# Redesigning a three-helix face against integration host factor subunit beta

Target, integration host factor subunit beta: MIKNDIALAIEKNSEFNRAKSLLIVESILKSLKAALEKNQKVEIRGFGSFRVVDKKTGFGRDIRRKKQIKIEKGKRIKFRSGQELKNTLVRK

Starting binder: SSKKEEKEMRKALRALVKVVAKDLKEVKKGADKDDKEEIKEILAGLEKVEEMSKDPKVGAASLLELMAFTILIYLSFVAGYDALLQ

Backbone model:
Amino acid sequence: MIKNDIALAIEKNSEFNRAKSLLIVESILKSLKAALEKNQKVEIRGFGSFRVVDKKTGFGRDIRRKKQIKIEKGKRIKFRSGQELKNTLVRK
Amino acid sequence: SSKKEEKEMRKALRALVKVVAKDLKEVKKGADKDDKEEIKEILAGLEKVEEMSKDPKVGAASLLELMAFTILIYLSFVAGYDALLQ
């Protein structure tokens, strides 16, 4: 599902055909999955790092359904900006 | 050729940035204070990606890394981490 959505955006806005667009997306997703599963962290030079952290269990709010839901055990990704990106933010 | 492929990758990257930034701005509207600050920093990151996509000195390997960053943002804040695992 998500692979197709991303690949469609690439296909619509380039001369890459569908097959090549899917290959690009699949290659990137495979690399990201492997890195996050092994290291629980991906660092992107000039931007910062993404970390795999545990979700807080308990109850949260489902914005679409406007009601309280139980937050199940699982993982999420948290981003922390690096100094170079923070310097760009100060300029603004 | 290698130059033509880079040009097409830049077009694709810029389009992907626009889609992800639009969706991320919608997520920000419903986020709490701490998540809004995190999303603000991420939107600045996407702005830097767009700038780099226009820089002719940024080569194909760097363009792929920028696409990976943009996709990772989408997975982290729009689609959810579980979508990567499926």

Every structure and every effect described here is computed; no binding experiment informs any of it.

## 1. M52L and L66V

What happens when two greasy binder side chains are reshaped, Met52 on helix 2 to Leu and Leu66 on helix 3 to Val? The pair is computed to be unfavorable, a plain loss, so the starting binder remains the working design. Both original residues pack on the target's Phe47, and both replacements still do. Elsewhere, binder Met9 loses Phe16 and binder Met67 loses Ile10. One possible reason is that the shorter Val66 covers Phe47 less fully, but the two changes were not separated.

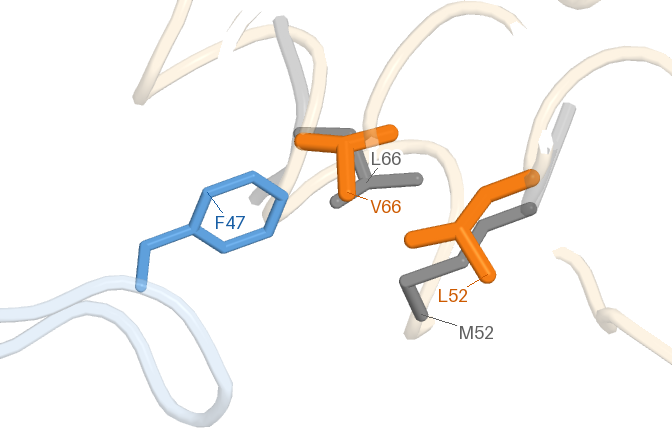
M52L and L66V beside the target's Phe47, with old side chains in gray, new ones in orange and the target in blue. These views use one predicted model apiece and draw its polar contacts as dashes; only those that persist from model to model count as bonds in the text.

## 2. A12Q and A68I

Can two small alanines, Ala12 on helix 1 and Ala68 on helix 3, give way to the larger Gln and Ile? This mutant is a large predicted loss, and neither change is kept. In the working design, Ala12 packs on the target's Ile10, while Ala68 only grazes Ile28 and Leu32. With both replaced, the prediction no longer settles on a way for the binder to dock, so there are no new contacts to read. Gln12 probably puts a polar group against greasy Ile10; the part played by Ile68 is unknown.

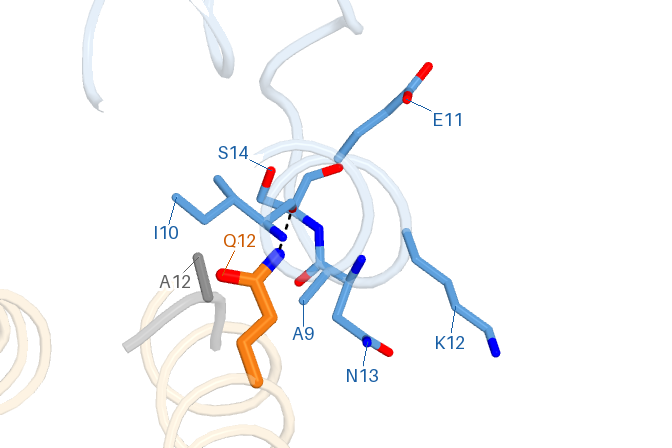
A12Q, with target residues Ala9 to Ser14.

## 3. M9Y, G45F and L72V

How does the binder take two added aromatics, M9Y on helix 1 and G45F on helix 2, along with a trimmed side chain, L72V on helix 3? Together they are computed to be strongly unfavorable, and the working design stands. Before the changes, Met9 packs on the target's Phe16, Gly45 sits at the edge of Phe47 and Leu85, and Leu72 fills a greasy patch of Leu32, Val42 and Phe50. Afterward no reliable docked position emerges. Val72 is smaller and likely fills that patch less well, though any of the three could be responsible.

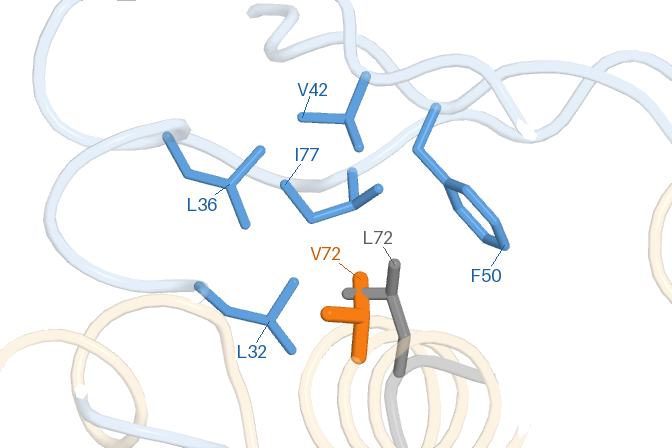
L72V, with the target's Leu32, Leu36, Val42, Phe50 and Ile77.

## 4. K4R, F69H and L85K

What if helix 1 swaps one positive residue for another (K4R), while helix 3 trades Phe69 for His and helix 4 trades Leu85 for Lys? The result is a large predicted loss, and all three changes are dropped. Lys4 forms a salt bridge with the target's Glu15, and Leu85 lightly touches Lys33 and Glu37. Phe69 has the most to lose: it packs on Ile44, Phe47, Phe50 and Phe79. The mutant has no dependable docked position. His is more polar than Phe, which plausibly suits that greasy cluster poorly.

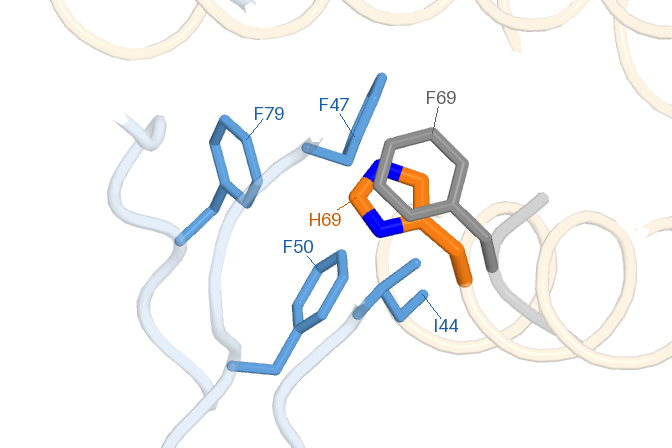
F69H, with the target's Ile44, Phe47, Phe50 and Phe79.

## 5. L16E and Y81D

Can acids replace Leu16 on helix 1 and Tyr81 on helix 4? They are computed to be strongly unfavorable together, so the working design is unchanged. Leu16 packs on the target's Ile6, and Tyr81 lies across Val52, Lys75 and Ile77. The prediction finds no trustworthy placement for the mutant. Asp81 might have been expected to like Lys75, but it is small and charged, and probably cannot replace the broad ring Tyr lays over this mixed surface. Glu16 also brings charge to a greasy contact, so the blame may be shared.

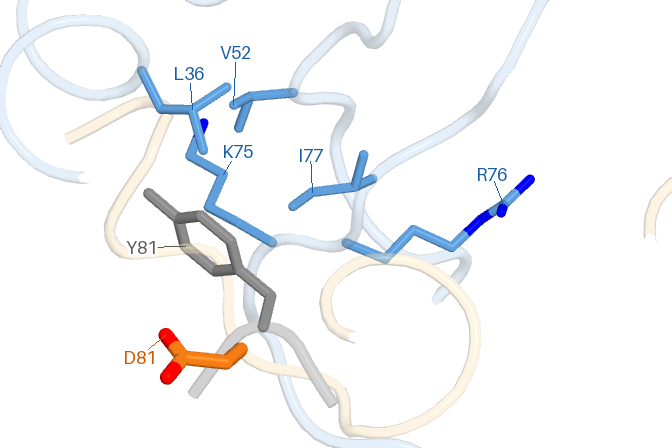
Y81D laid onto the earlier design's pose, with the target's Leu36, Val52, Lys75, Arg76 and Ile77.

## 6. E38Y, E41Q and L84K

Does helix 2 need its acids, and helix 4 its leucine? Changing Glu38 to Tyr, Glu41 to Gln and Leu84 to Lys brings a large predicted loss, and none is adopted. Tyr38 keeps the hydrogen bond to the backbone of the target's Phe79. Gln41 keeps its hydrogen bond to Ser81 but no longer packs on Ser81 and Leu89. Leu84 had packed on Leu29 and Lys33; Lys84 only brushes Lys33, where two positive charges probably repel. Contacts also disappear at binder Glu5, Met67 and Tyr81, so the loss cannot be assigned to one change.

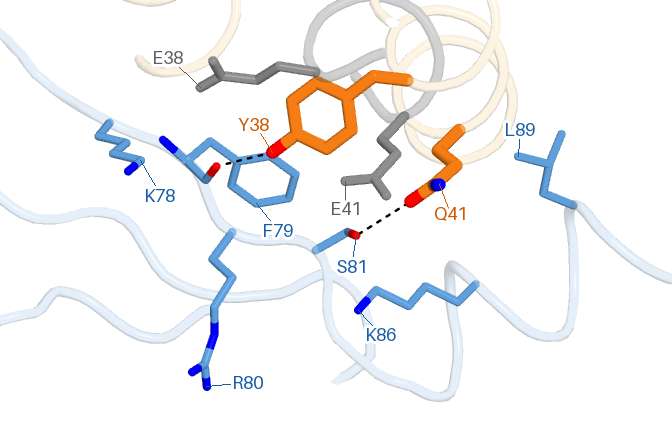
E38Y and E41Q, with the target's Lys78, Phe79, Arg80, Ser81, Lys86 and Leu89.

## 7. I42L and L85F

What do two greasy-for-greasy swaps do, I42L on helix 2 and L85F on helix 4? This mutant is a large predicted gain, and both changes enter the working design. Ile42 packs on the target's Phe79; Leu42 reaches Phe50 as well. Leu85 hardly meets Lys33 and Glu37, whereas Phe85 packs on both, probably because its larger ring covers more surface. Helix 1 also shifts its contacts: Lys11 gains a salt bridge with Glu15, while Glu5 loses Phe16 and Lys20. The two changes are not tested apart.

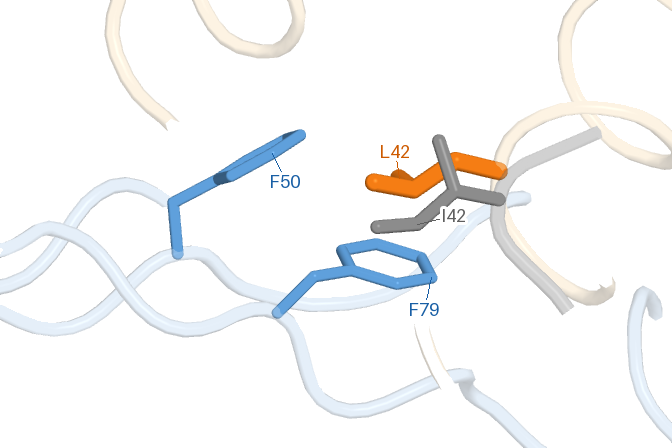
I42L, with the target's Phe50 and Phe79.

## 8. E38R and I73L

Now that Leu42 and Phe85 are in place, can Glu38 on helix 2 become Arg while Ile73 on helix 3 becomes Leu? The pair is computed to be strongly unfavorable, and the working design holds. Glu38 now makes a salt bridge with the target's Arg76, packs on Lys78 and Phe79, and hydrogen-bonds to the backbone of Phe79. Arg38 keeps only faint contact with Phe79 and Arg80, a likely result of placing positive charge near positive charge. Leu73 also loosens its hold on Phe50, so it may contribute.

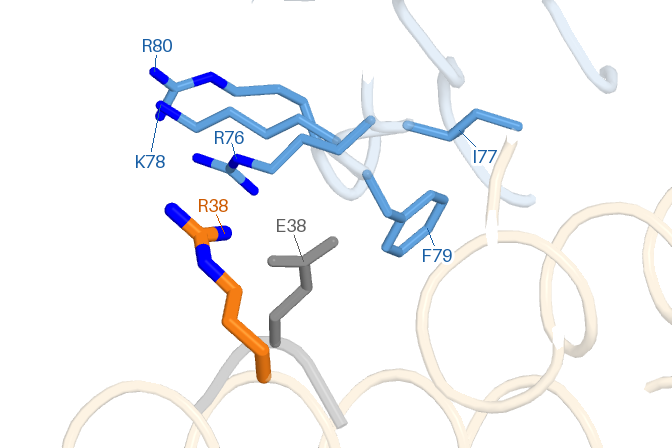
E38R, with the target's Arg76, Ile77, Lys78, Phe79 and Arg80.

## 9. E38L, V49I and E65K

If Arg fails to settle at position 38, would a neutral Leu do, alongside V49I on helix 2 and E65K on helix 3? Again there is a large predicted loss, and nothing is carried forward. Leu38 still packs on the target's Phe79, but it has no charge with which to pair with Arg76, a plausible part of the cost. Ile49 packs on Phe47 just as Val49 does. Lys65 loses the packing Glu65 had on Ile44. Some helix 1 contacts improve, yet the overall prediction does not.

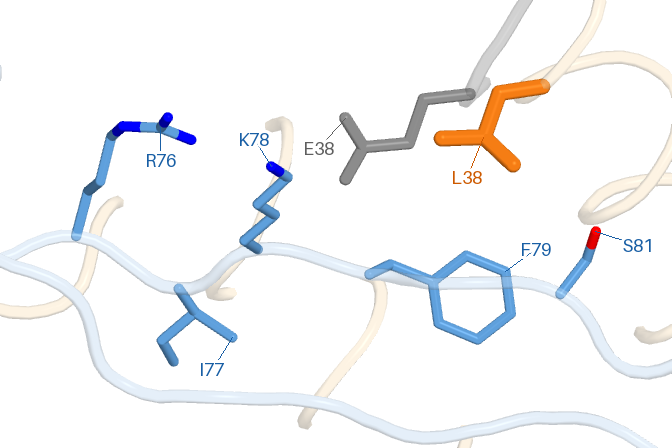
E38L, with the target's Arg76, Ile77, Lys78, Phe79 and Ser81.

## 10. E8Y, A15V and K18R

How sensitive is helix 1 to three changes at once: Glu8 to Tyr, Ala15 to Val and Lys18 to Arg? The predicted effect is close to nil, and the working design stays as it is. Glu8 packs on the target's Phe16 and forms a salt bridge with Lys20. Tyr8 gives up the salt bridge but keeps Phe16, perhaps because an aromatic ring suits another ring. Val15 still packs on Asn13, and Arg18 loses only a faint touch there.

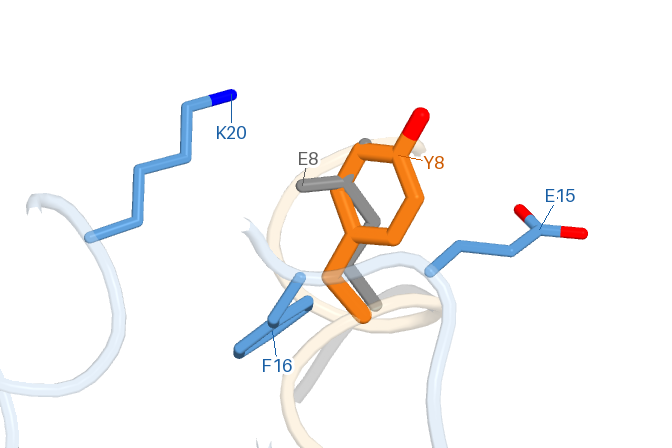
E8Y, with the target's Glu15, Phe16 and Lys20.

## 11. S76V and F85Q

What if helix 3 gets a greasier residue, S76V, while helix 4 trades Phe85 for polar Gln? The pair is computed to be unfavorable, a plain loss, and is set aside. Val76 packs on the target's Ile77, as Ser76 does. Gln85, however, has no lasting contact, where Phe85 packs on Lys33 and Glu37. The missing ring surface is the likelier explanation, though helix 1 contacts rearrange too.

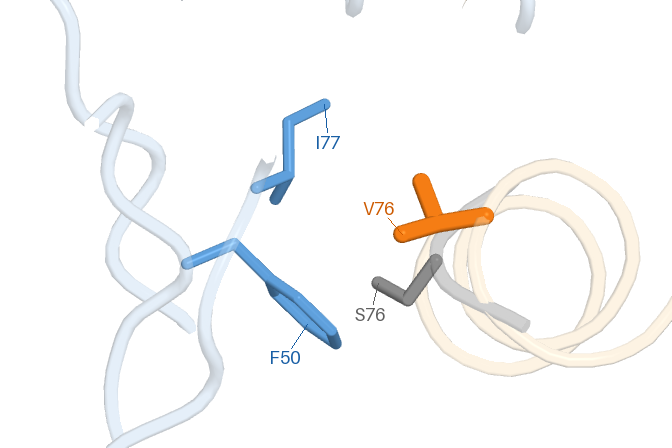
S76V, with the target's Phe50 and Ile77.

## 12. G45L and M67W

Is there room for more bulk at Gly45 on helix 2 and Met67 on helix 3? Leu45 and Trp67 together leave the prediction about level, so neither is taken up. Leu45 packs on the target's Phe47 and Phe79, where Gly45 barely made contact. Trp67 keeps Ile24 and Ile28 and adds Ile10 and Val25. Against that, binder Lys11 loses its salt bridge with Glu15, and Glu41 loses Leu89. More contact does not bring a predicted gain here, and the contact list does not say why.

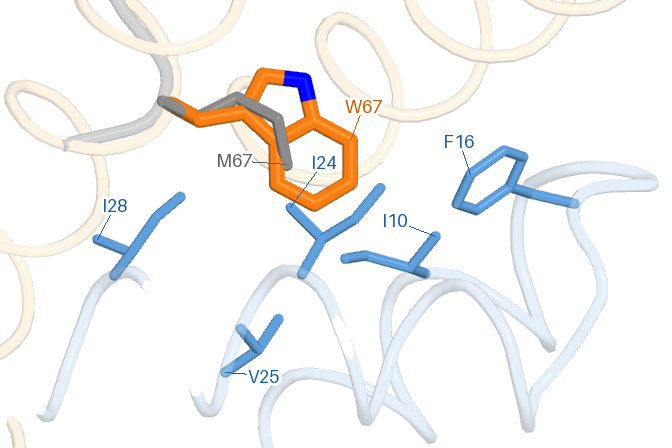
M67W, with the target's Ile10, Phe16, Ile24, Val25 and Ile28.

## 13. K40Y, K48F and L84Y

Can aromatics replace Lys40 and Lys48 on helix 2 and Leu84 on helix 4? The mutant is a large predicted loss, and the working design keeps all three original residues. Tyr40 gains packing on the target's Leu89, while Tyr84 swaps Lys33 for Ile2. Lys48 did several jobs: packing on Phe47, a hydrogen bond to the backbone of Gly46 and a salt bridge with Glu84. Phe48 keeps only the packing. Losing the positive charge opposite Glu84 probably hurts, but the other changes may matter as well.

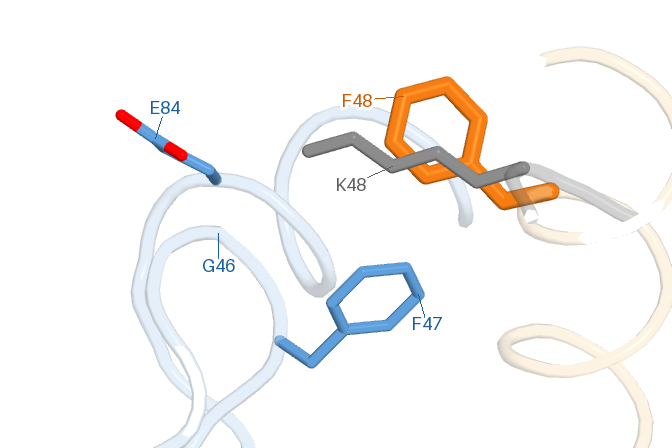
K48F, with the target's Gly46, Phe47 and Glu84.

## 14. L16A, K40E and K48R

What if position 48 stays positive, as Arg, while Leu16 on helix 1 shrinks to Ala and Lys40 on helix 2 becomes Glu? This combination is computed to be favorable, a plain gain, and it becomes the working design. Arg48 retains every Lys48 contact: Phe47, the backbone of Gly46 and the salt bridge with Glu84. Ala16 gives up packing on the target's Ile10, and Glu40 still only skims Leu89. Binder Glu5 regains Phe16 and Lys20, while Lys11 loses Glu15. These contacts do not show which change helps.

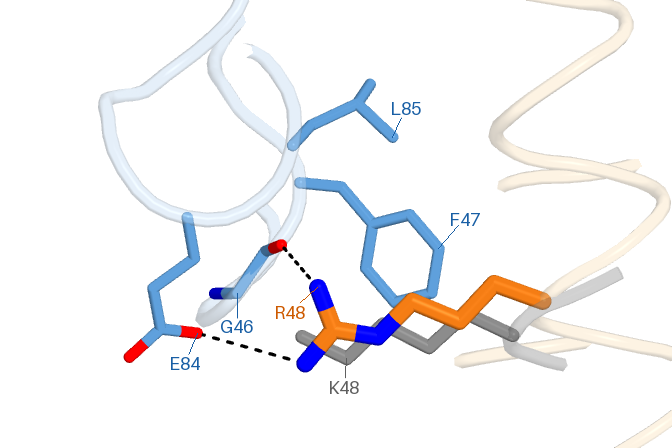
K48R, with the target's Gly46, Phe47, Glu84 and Leu85.

## 15. L42N and A79I

Will Leu42 on helix 2 tolerate a polar Asn, with Ala79 on helix 3 enlarged to Ile? The two changes are a large predicted loss, and the working design is retained. Asn42 still packs on the target's Phe79 but drops Phe50, plausibly because its polar end suits greasy rings poorly. Ile79 packs on Ile2, as Ala79 does, but its extra bulk could still matter. Glu38 also loses its packing on Phe79.

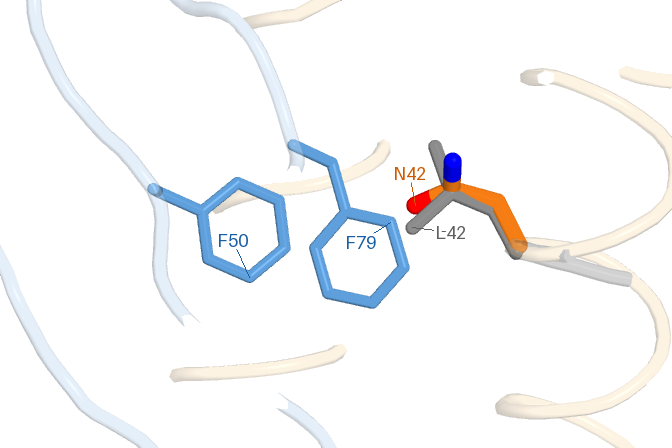
L42N, with the target's Phe50 and Phe79.

## 16. L42A, A44E and E65Q

Does a small greasy residue at position 42 fare differently, paired with A44E on helix 2 and E65Q on helix 3? The prediction is essentially unchanged, and the working design is not replaced. Ala42 keeps the target's Phe79 but not Phe50. Glu44 packs on Leu85 and Leu89 and gains a salt bridge with Lys92, as opposite charges can. Gln65 keeps Ile44 but loses the hydrogen bond to the backbone of Arg45. Glu38 loses its listed contacts with Arg76 and Phe79, so gains and losses may offset.

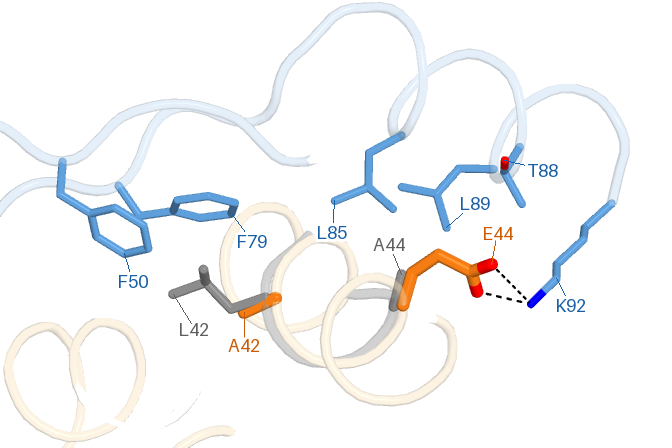
L42A and A44E, with the target's Phe50, Phe79, Leu85, Thr88, Leu89 and Lys92.

## What this target wants from a binder

The best design overall is the one from the fourteenth mutant, carrying I42L, L85F, L16A, K40E and K48R. It is predicted to be far better than the start.

Final binder: SSKKEEKEMRKALRAAVKVVAKDLKEVKKGADKDDKEEIEELLAGLERVEEMSKDPKVGAASLLELMAFTILIYLSFVAGYDALFQ

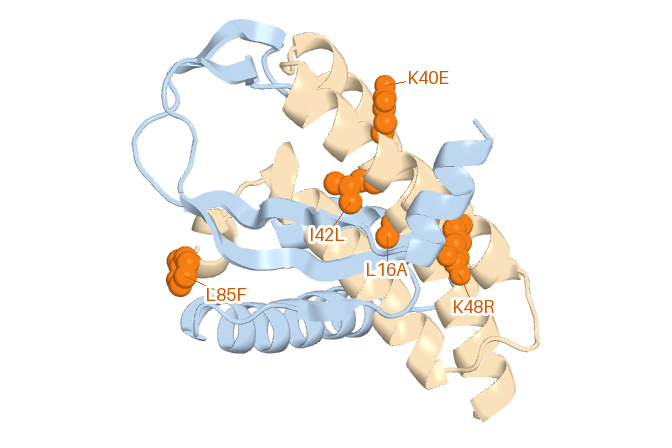
The whole final complex, target in pale blue and binder in pale orange, with side chains that differ from the start as orange spheres.

The predictions favor a greasy core on helix 3. Phe69 and Leu72 cover the target's Ile44, Phe47, Phe50, Phe79, Leu32 and Val42, and the mutants that made them more polar or smaller did badly, though always with other changes present.

Around that core, charge should match. Position 48 favors a positive residue facing Glu84: Arg keeps the contacts that Phe loses. Position 38 favors Glu near Arg76 and Lys78; Tyr, Arg and Leu all appear in strongly unfavorable mutants, although the last mutant held level while losing some of Glu38's contacts.

At position 42, a greasy residue looks safer than Asn, with Leu part of a large gain and Ala part of a neutral result. Position 85 favors Phe over Gln or Lys, and position 81 favors a broad Tyr over Asp. Helix 1 is mixed: Tyr8 and Val15 are tolerated, and Ala16 is acceptable, but Gln12 and Glu16 appear in large losses.

The main things to avoid are polar groups against the greasy patches, positive charge beside Arg76, and the assumption that added bulk always helps.